# Fitting a nanobody to the loops of a YHS domain

How does a protein grip a surface that is both oily and charged? Our site, on a YHS domain-containing protein from Bacteroidota, mixes aromatic loop residues with charged side chains on neighboring helices. Covering the rings can be favorable, but any polar group buried along with them needs a partner to replace the water it loses.

Here is the target: MPKNQKYSFYTFLFFLCSFLLIEKVEAQKLTELHCVTHFNLDDGVAIEGYDVVSYFVEDEPQEGKEGISAKYLGVIYRFATIEHRELFIKNPQKYIPQYGGWCAYAMGAKNEKVTMNPENYKIIDGKLYLFYKSFFTNTLDDWNEDEENLKQKANENWKKIY

And here is the starting nanobody: QVQLVESGGGSVQPGGSLRLSCVVSGYTPGIYAVGWFRQVPGKGLEWVSGIDFITDKTYYADSVKGRFTISQDNAKNTVYLQMNSLKPEDTAMYYCAAISSDPGSPEGPSYWGKGTQVTVSS

The predicted pose of the binder on its target:
């Protein structure tokens, strides 16, 4: 039940005290509110308008076009091509970045929402991770020094926000 | 807006020490690092040292390694540059600057202090 199990199962557990069929719809709206509230967005647009599909199917990340977009759980995603948008619509969870598009290092090491550079990324087990970078610092390097521990901490920290 | 105010400059003899302070105030998203820069009249701007608040790492130009130490006091929103074993060639106007999270920017730091003069002479 992987495609529907998470949604139905967690919706049921979340409303343990009040079991009603209409709570299924309200839990989905709450999940949308969570994404809109906690994801790294600029005017509702994810990851500075970069194409989340391009990270997986191209040699380098690509900027999306304003006219090629999709909205998923209240978040606007832009794409470089119509083909990339269709891939996203078919399976959005495959392409959505971990930790709402915040820096993975900062989420693990500091439990903080820190912006990232859209070209500073890593694909780990088929999932997109994004990283802060500055004149001095590339946190992807620091992540690579302690990846398994930082990933576990980032997952734990993000789960508490979710 | 972000403001940076340097202090602690002055005149010292060679071999002396000074501690510069940079008080950072205001709010600016995407600023996670502070650097010290210096300028000798007639020469270009030279990077001296930096501190990154996300990784807690410190950075130094080769010309000052082992002599200068950058540090921070989060309670005071202050970055320090401890300068030991000062040389006449360290004479310059010293600036602190806030470093943007936008790597690859040709413009470098986004916000600058007004500077504090350091003079090392007999």
């Amino acid at each position: 039940m992987p495609k529907n199990q998470k949604y139905s199962f967690y919706t049921f557990l979340f409303f343990l005290c009040s079991f009603l069929l209409i709570e299924k719809v309200e839990a989905q709206k709450l999940t949308e509110l969570h994404c809109v509230t906690h994801f790294n967005l600029d005017d509702g647009v994810a990851i500075e308008g970069y194409d989340v599909v391009s990270y997986f199917v191209e040699d380098e990340p690509q900027e999306g076009k304003e006219g090629i977009s999709a909205k998923y759980l209240g978040v606007i995603y832009r794409f470089a091509t119509i083909e990339h948008r269709e891939l996203f619509i078919k399976n959005p969870q495959k392409y959505i970045p971990q930790y709402g598009g915040w820096c993975a290092y900062a989420m693990g090491a500091k439990n903080e929402k820190v912006t990232m550079n859209p070209e500073n990324y890593k694909i780990i087990d088929g999932k997109l991770y994004l990283f802060y970078k500055s004149f001095f610092t590339n946190t992807l390097d620091d992540w690579n020094e302690d990846e398994e521990n930082l990933k576990q901490k980032a997952n734990e920290n993000w789960k508490k926000i979710y | 807006q972000v403001q940076l105010v340097e202090s602690g400059g002055g005149s010292v003899q060679p071999g002396g020490s000074l501690r510069l302070s940079c008080v950072v105030s205001g709010y600016t998203p995407g600023i996670y690092a502070v650097g010290w820069f210096r300028q000798v009249p007639g020469k270009g701007l030279e990077w001296v040292s930096g501190i990154d608040f996300i990784t807690d790492k410190t950075y130094y130009a080769d010309s000052v390694k082992g002599r200068f130490t950058i540090s921070q006091d989060n309670a005071k929103n202050t970055v320090y540059l401890q300068m030991n074993s000062l040389k006449p060639e360290d004479t310059a106007m010293y600036y602190c600057a806030a470093i943007s999270s936008d790597p690859g920017s040709p413009e470098g730091p986004s916000y600058w202090g007004k500077g504090t003069q350091v003079t090392v002479s007999s």

All structures and outcomes here are computed, and none has been confirmed by experiment. Residues are numbered sequentially along each chain, without an antibody numbering scheme. Mutations are always in the binder, and each round builds on the best design so far.

At the outset, binder residues Y32, D52, I54 and S101 surround target Y132, while binder A33, W47, Y59 and I99 meet target F136. Binder D56 and K57 form salt bridges with target K110 and D142, respectively.

## Around target Y132

We begin with D52I/P103H and get a much poorer predicted binder. Binder D52 originally hydrogen-bonds to target Y132 and rests against T137, whereas binder P103 only grazes target N117. The variant cannot be placed reliably on the target, so losing that hydrogen bond is just one possible cause.

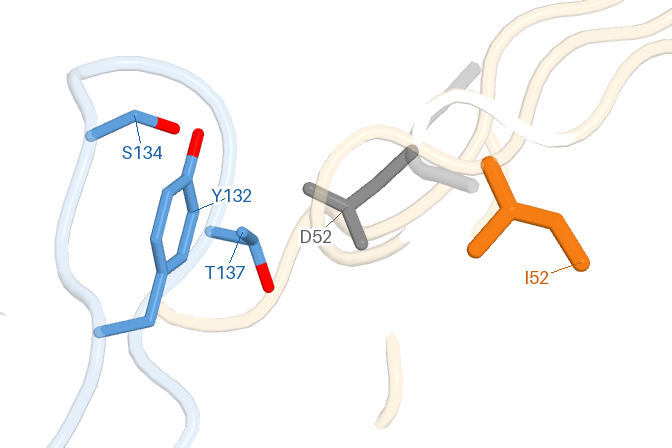
D52I beside target Y132, S134 and T137, with the old side chain in gray, the new one in orange and target residues in blue. Each close-up shows one of several predicted models, with close polar atoms joined by dashes; a bond that most other predictions lack is treated as absent in the text.

Next comes G30N/S101F, a poorer predicted binder than the start. Binder position 30 has no lasting contact in either form. At 101, serine lies against target Y132, but phenylalanine meets target T115 instead, perhaps because the ring cannot fit the same space.

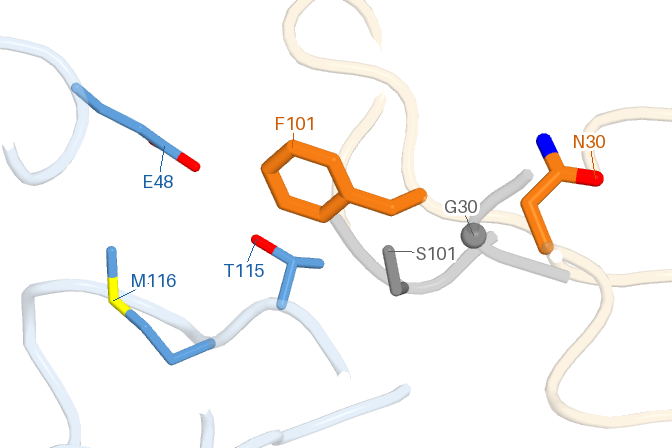
G30N/S101F with target E48, T115 and M116, the old binder overlaid on the new pose.

G30P/Y32F also gives a poorer predicted binder. Position 30 still makes no stable contact. Binder F32 keeps the tyrosine's contacts with target V114 and Y132 but, lacking the hydroxyl, loses the hydrogen bond to the target's T115 backbone. Binder S101 also leaves target Y132. The hydroxyl probably matters, though proline could be altering the loop too.

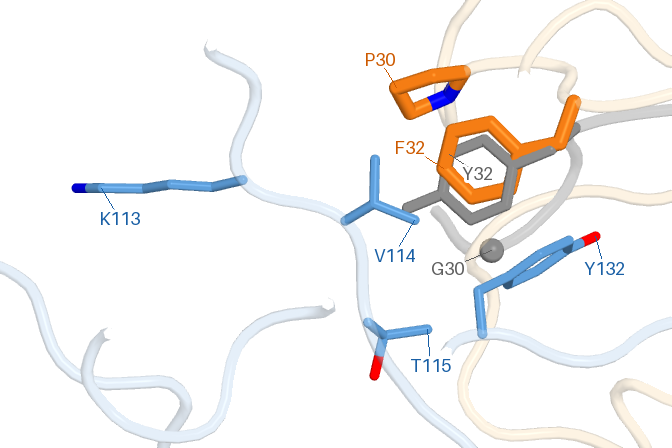
G30P/Y32F with target K113, V114, T115 and Y132.

With D52R/Y59I, we have a far poorer predicted binder. The mutations replace binder D52, bonded to target Y132, and binder Y59, which covers target F136 and hydrogen-bonds to T137. No trustworthy arrangement emerges to show what the replacements do.

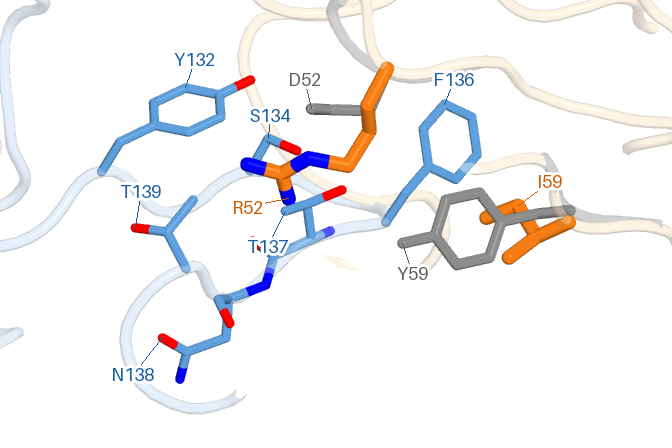
D52R/Y59I overlaid on the earlier pose, near target Y132, F136 and T137.

The Y32R/T55Y round yields a poorer predicted binder. Arginine removes the ring that meets target V114 and Y132, while tyrosine adds bulk where binder T55 skims target Y105, T137, T139 and D142. Either could disturb the fit, but the modelled complex is too uncertain to say.

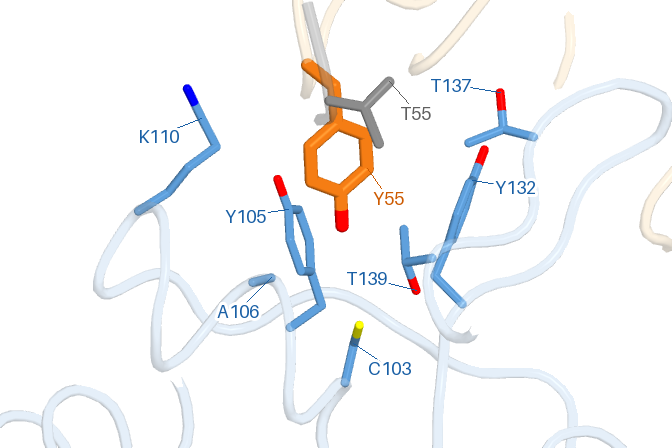
T55Y among target residues including Y105, T137 and T139.

## CDR3 and CDR2 along the target loops

Now take P29S/E107Y: it is a better predicted binder than the start, and both mutations carry forward. Binder position 29 has no steady partner before or after, and 107 goes from having none to brushing target F135. Elsewhere, binder Y32 gains packing against target T115, while binder Y59 loses its hydrogen bond to target T137 and binder S101 loses target Y132. These contacts do not clearly explain the gain.

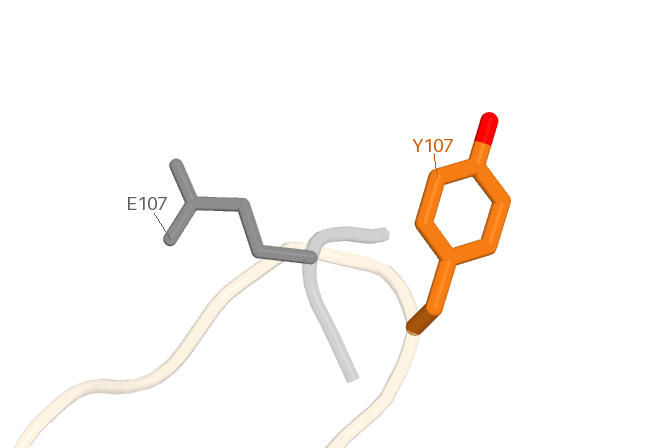
E107Y, with the old binder overlaid on the new pose and no target residue near enough to draw.

V34I/Y107F is about as good a predicted binder as the best design so far, and is not kept. Before and after, binder positions 34 and 107 only graze target F136 and F135, respectively. In this setting, the hydroxyl at 107 seems to contribute little.

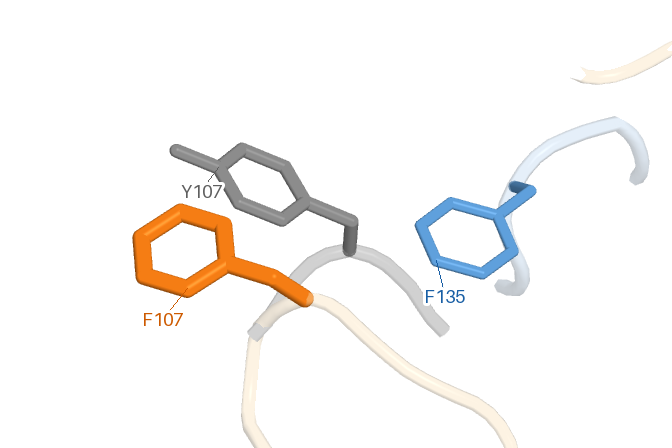
Y107F next to target F135.

D56R/Y59D makes a much poorer predicted binder. Binder D56 pairs with target K110, so arginine would bring like charges together. Aspartate at 59 puts a charge in place of a ring lying against target F136 and T137. Both are plausible penalties, though we have no reliable placement to check them against.

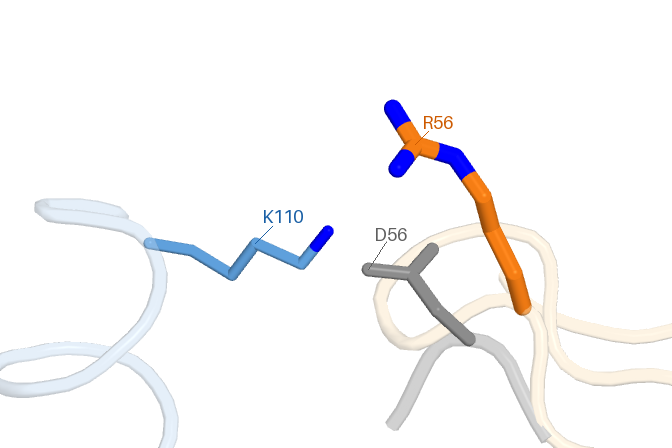
D56R overlaid on the earlier pose, beside target K110.

From D52S/G108I we get a better predicted binder, and keep both mutations. Binder D52, by now hydrogen-bonded to target Y132 and T137, becomes a serine in light contact with target F136 and T137. Binder I108 just reaches target F135, where glycine has no regular contact.

Their neighbors change more. Binder I99 moves from target F136 to F135, the binder's P106 backbone hydrogen-bonds to target Y132, and binder Y107 bonds to target E48, although binder Y32 loses its packing against target T115. Perhaps a small residue at 52 lets CDR3 settle in, as the larger isoleucine and arginine might not. We cannot separate its contribution from that of I108.

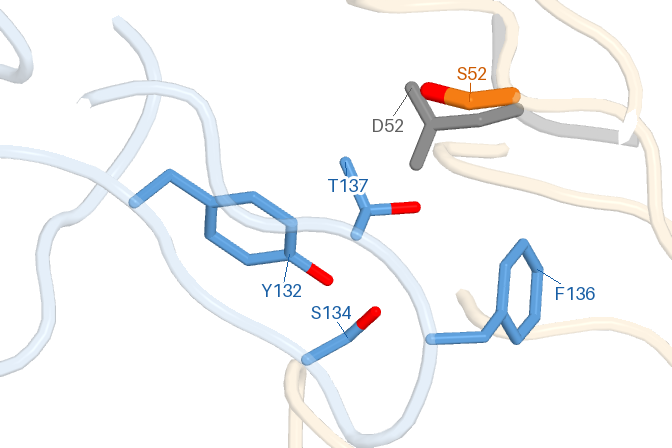
D52S with target Y132, S134, F136 and T137.

## The patches at target V114, D142 and F135

Against this new best design, Y32A/T55D is a far poorer predicted binder. Alanine still touches target Y132 but loses V114 and the T115 backbone bond. Binder D55 keeps threonine's contact with target D142 and adds target Y105, but sets two negative charges side by side. Binder P106 also loses its hold on target T115 and Y132.

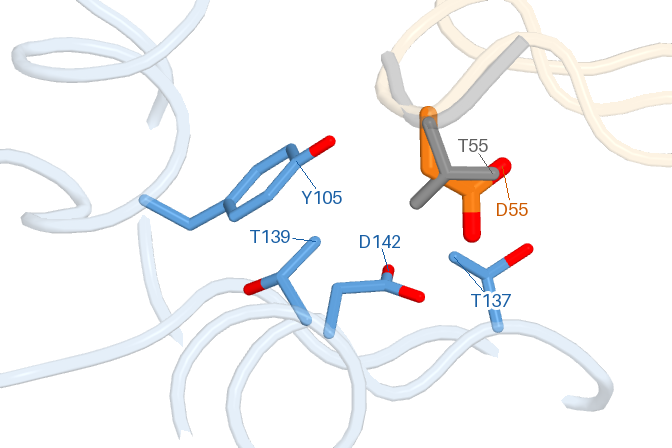
T55D with target Y105, T137, T139 and D142.

Y32W/T55D comes out as a poorer predicted binder. Tryptophan covers target V114, T115 and Y132 without tyrosine's backbone hydrogen bond, and binder D55 again sits near target D142. Because this round shares T55D with the previous one, the smaller loss favors tryptophan over alanine at 32, presumably because a ring preserves the packing.

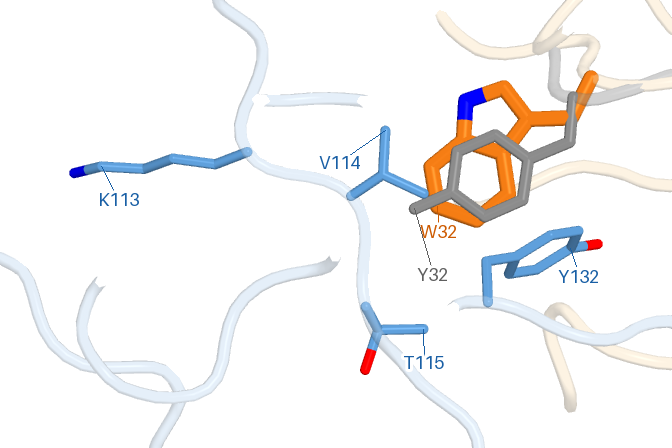
Y32W with target K113, V114, T115 and Y132.

Trying I99W/P109I, we again obtain a poorer predicted binder. Binder W99 reaches target F136 as well as F135, but binder residues 109 and F37 both lose F135. The added contact may not repay the loosened enclosure around that ring.

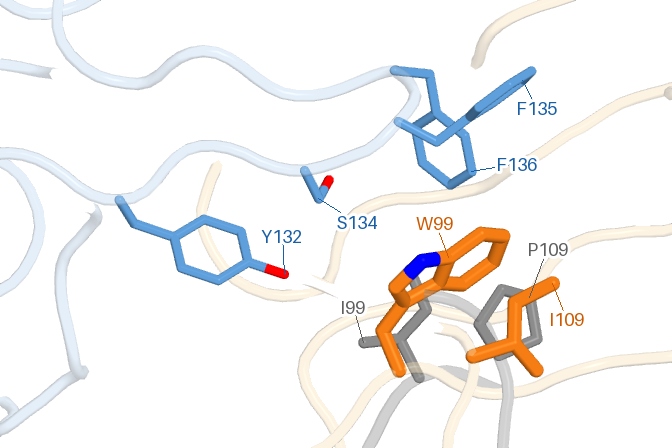
I99W/P109I with target Y132, S134, F135 and F136.

The pair Y32V/F53W produces a much poorer predicted binder. Like alanine, valine retains target Y132 but gives up V114 and the T115 backbone bond, again suggesting that a short side chain cannot span this patch. Either ring at binder position 53 scarcely meets target K110. Binder K76 also comes near that lysine, which may add repulsion.

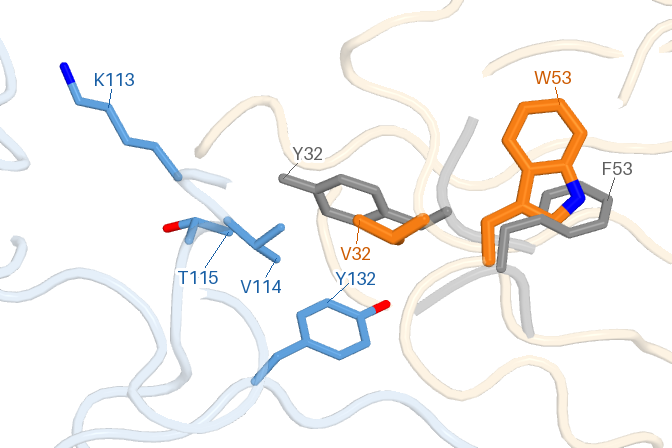
Y32V/F53W with target K113, V114, T115 and Y132.

## From target E48 to target Y105

T55V/Y107R is a poorer predicted binder. Valine extends threonine's contact with target D142 to Y105, T137 and T139. Arginine makes a salt bridge with target E48, keeps the bond to the target's M116 backbone and adds a backbone bond to target F135. However, tyrosine's packing against target T115, M116 and Y132 disappears, and binder I99 and P109 release target F135. Those losses may outweigh the new charge pair.

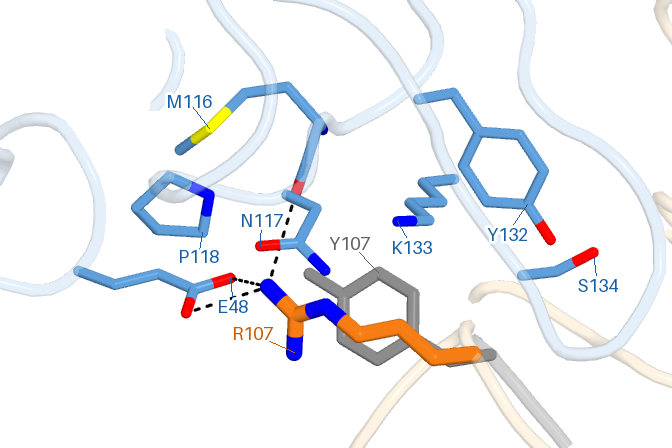
Y107R among target residues including E48, M116, N117 and Y132.

For G50N/P106Y, the result is a poorer predicted binder. Binder Y106 reproduces proline's contacts, and binder N50 lies against target F136 and bonds to its backbone, where glycine hardly touches. Yet binder Y32 loses its bond to target T115, binder I54 loses target V114, and binder Y59 loses target F136. The added bulk may be displacing established contacts.

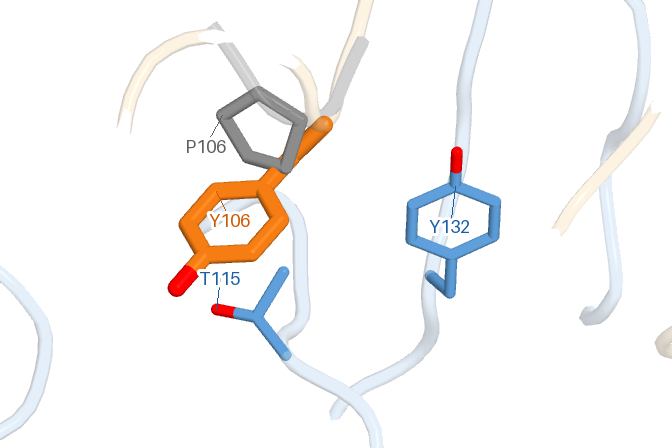
P106Y with target T115 and Y132.

I51M/I54T gives us a far poorer predicted binder. Binder I51 only brushes target F136, but binder I54 nestles among target Y105, V114 and Y132. A smaller, polar threonine would plausibly suit that hydrophobic cluster less well. Without a dependable model of the complex, methionine remains a suspect too.

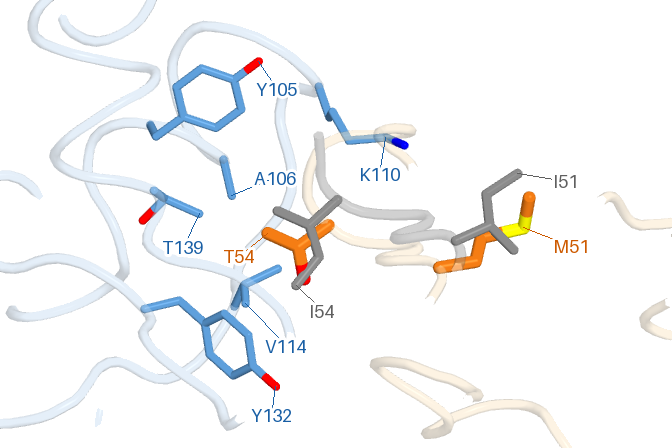
I51M/I54T among target residues including Y105, V114 and Y132.

## The whole interface

The best design overall carries P29S/D52S/E107Y/G108I. It is a much better predicted binder than the start, with a confidently modelled interface.

Its sequence is: QVQLVESGGGSVQPGGSLRLSCVVSGYTSGIYAVGWFRQVPGKGLEWVSGISFITDKTYYADSVKGRFTISQDNAKNTVYLQMNSLKPEDTAMYYCAAISSDPGSPYIPSYWGKGTQVTVSS

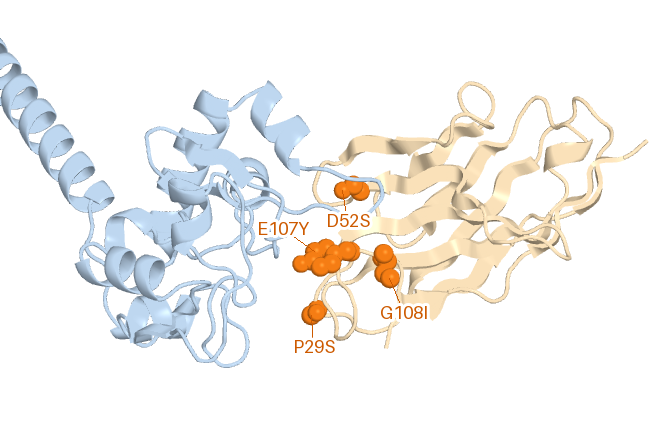
The final complex, with the target in pale blue, the binder in pale orange and side chains that differ from the start as orange spheres.

So what does this target want? Paired mutations limit what we can assign to any one residue, but the predictions favor tyrosines that combine packing with hydrogen bonding. Binder Y32 covers target V114 and Y132 and bonds to the T115 backbone. Binder Y107 lies across target T115, M116, N117 and Y132 and bonds to E48.

They also favor a hydrophobic isoleucine at binder position 54, a small serine at 52 together with isoleucine at 108, and well-enclosed target rings: binder F37, W47, I99 and P109 around F135, and binder A33, W47 and Y59 around F136. Charges are best kept complementary, with binder D56 facing target K110 and binder K57 facing target D142 and E145.

The predictions argue against short side chains at binder position 32, an acid at 55, a base at 56, and extra bulk that gains one contact while dislodging its neighbors.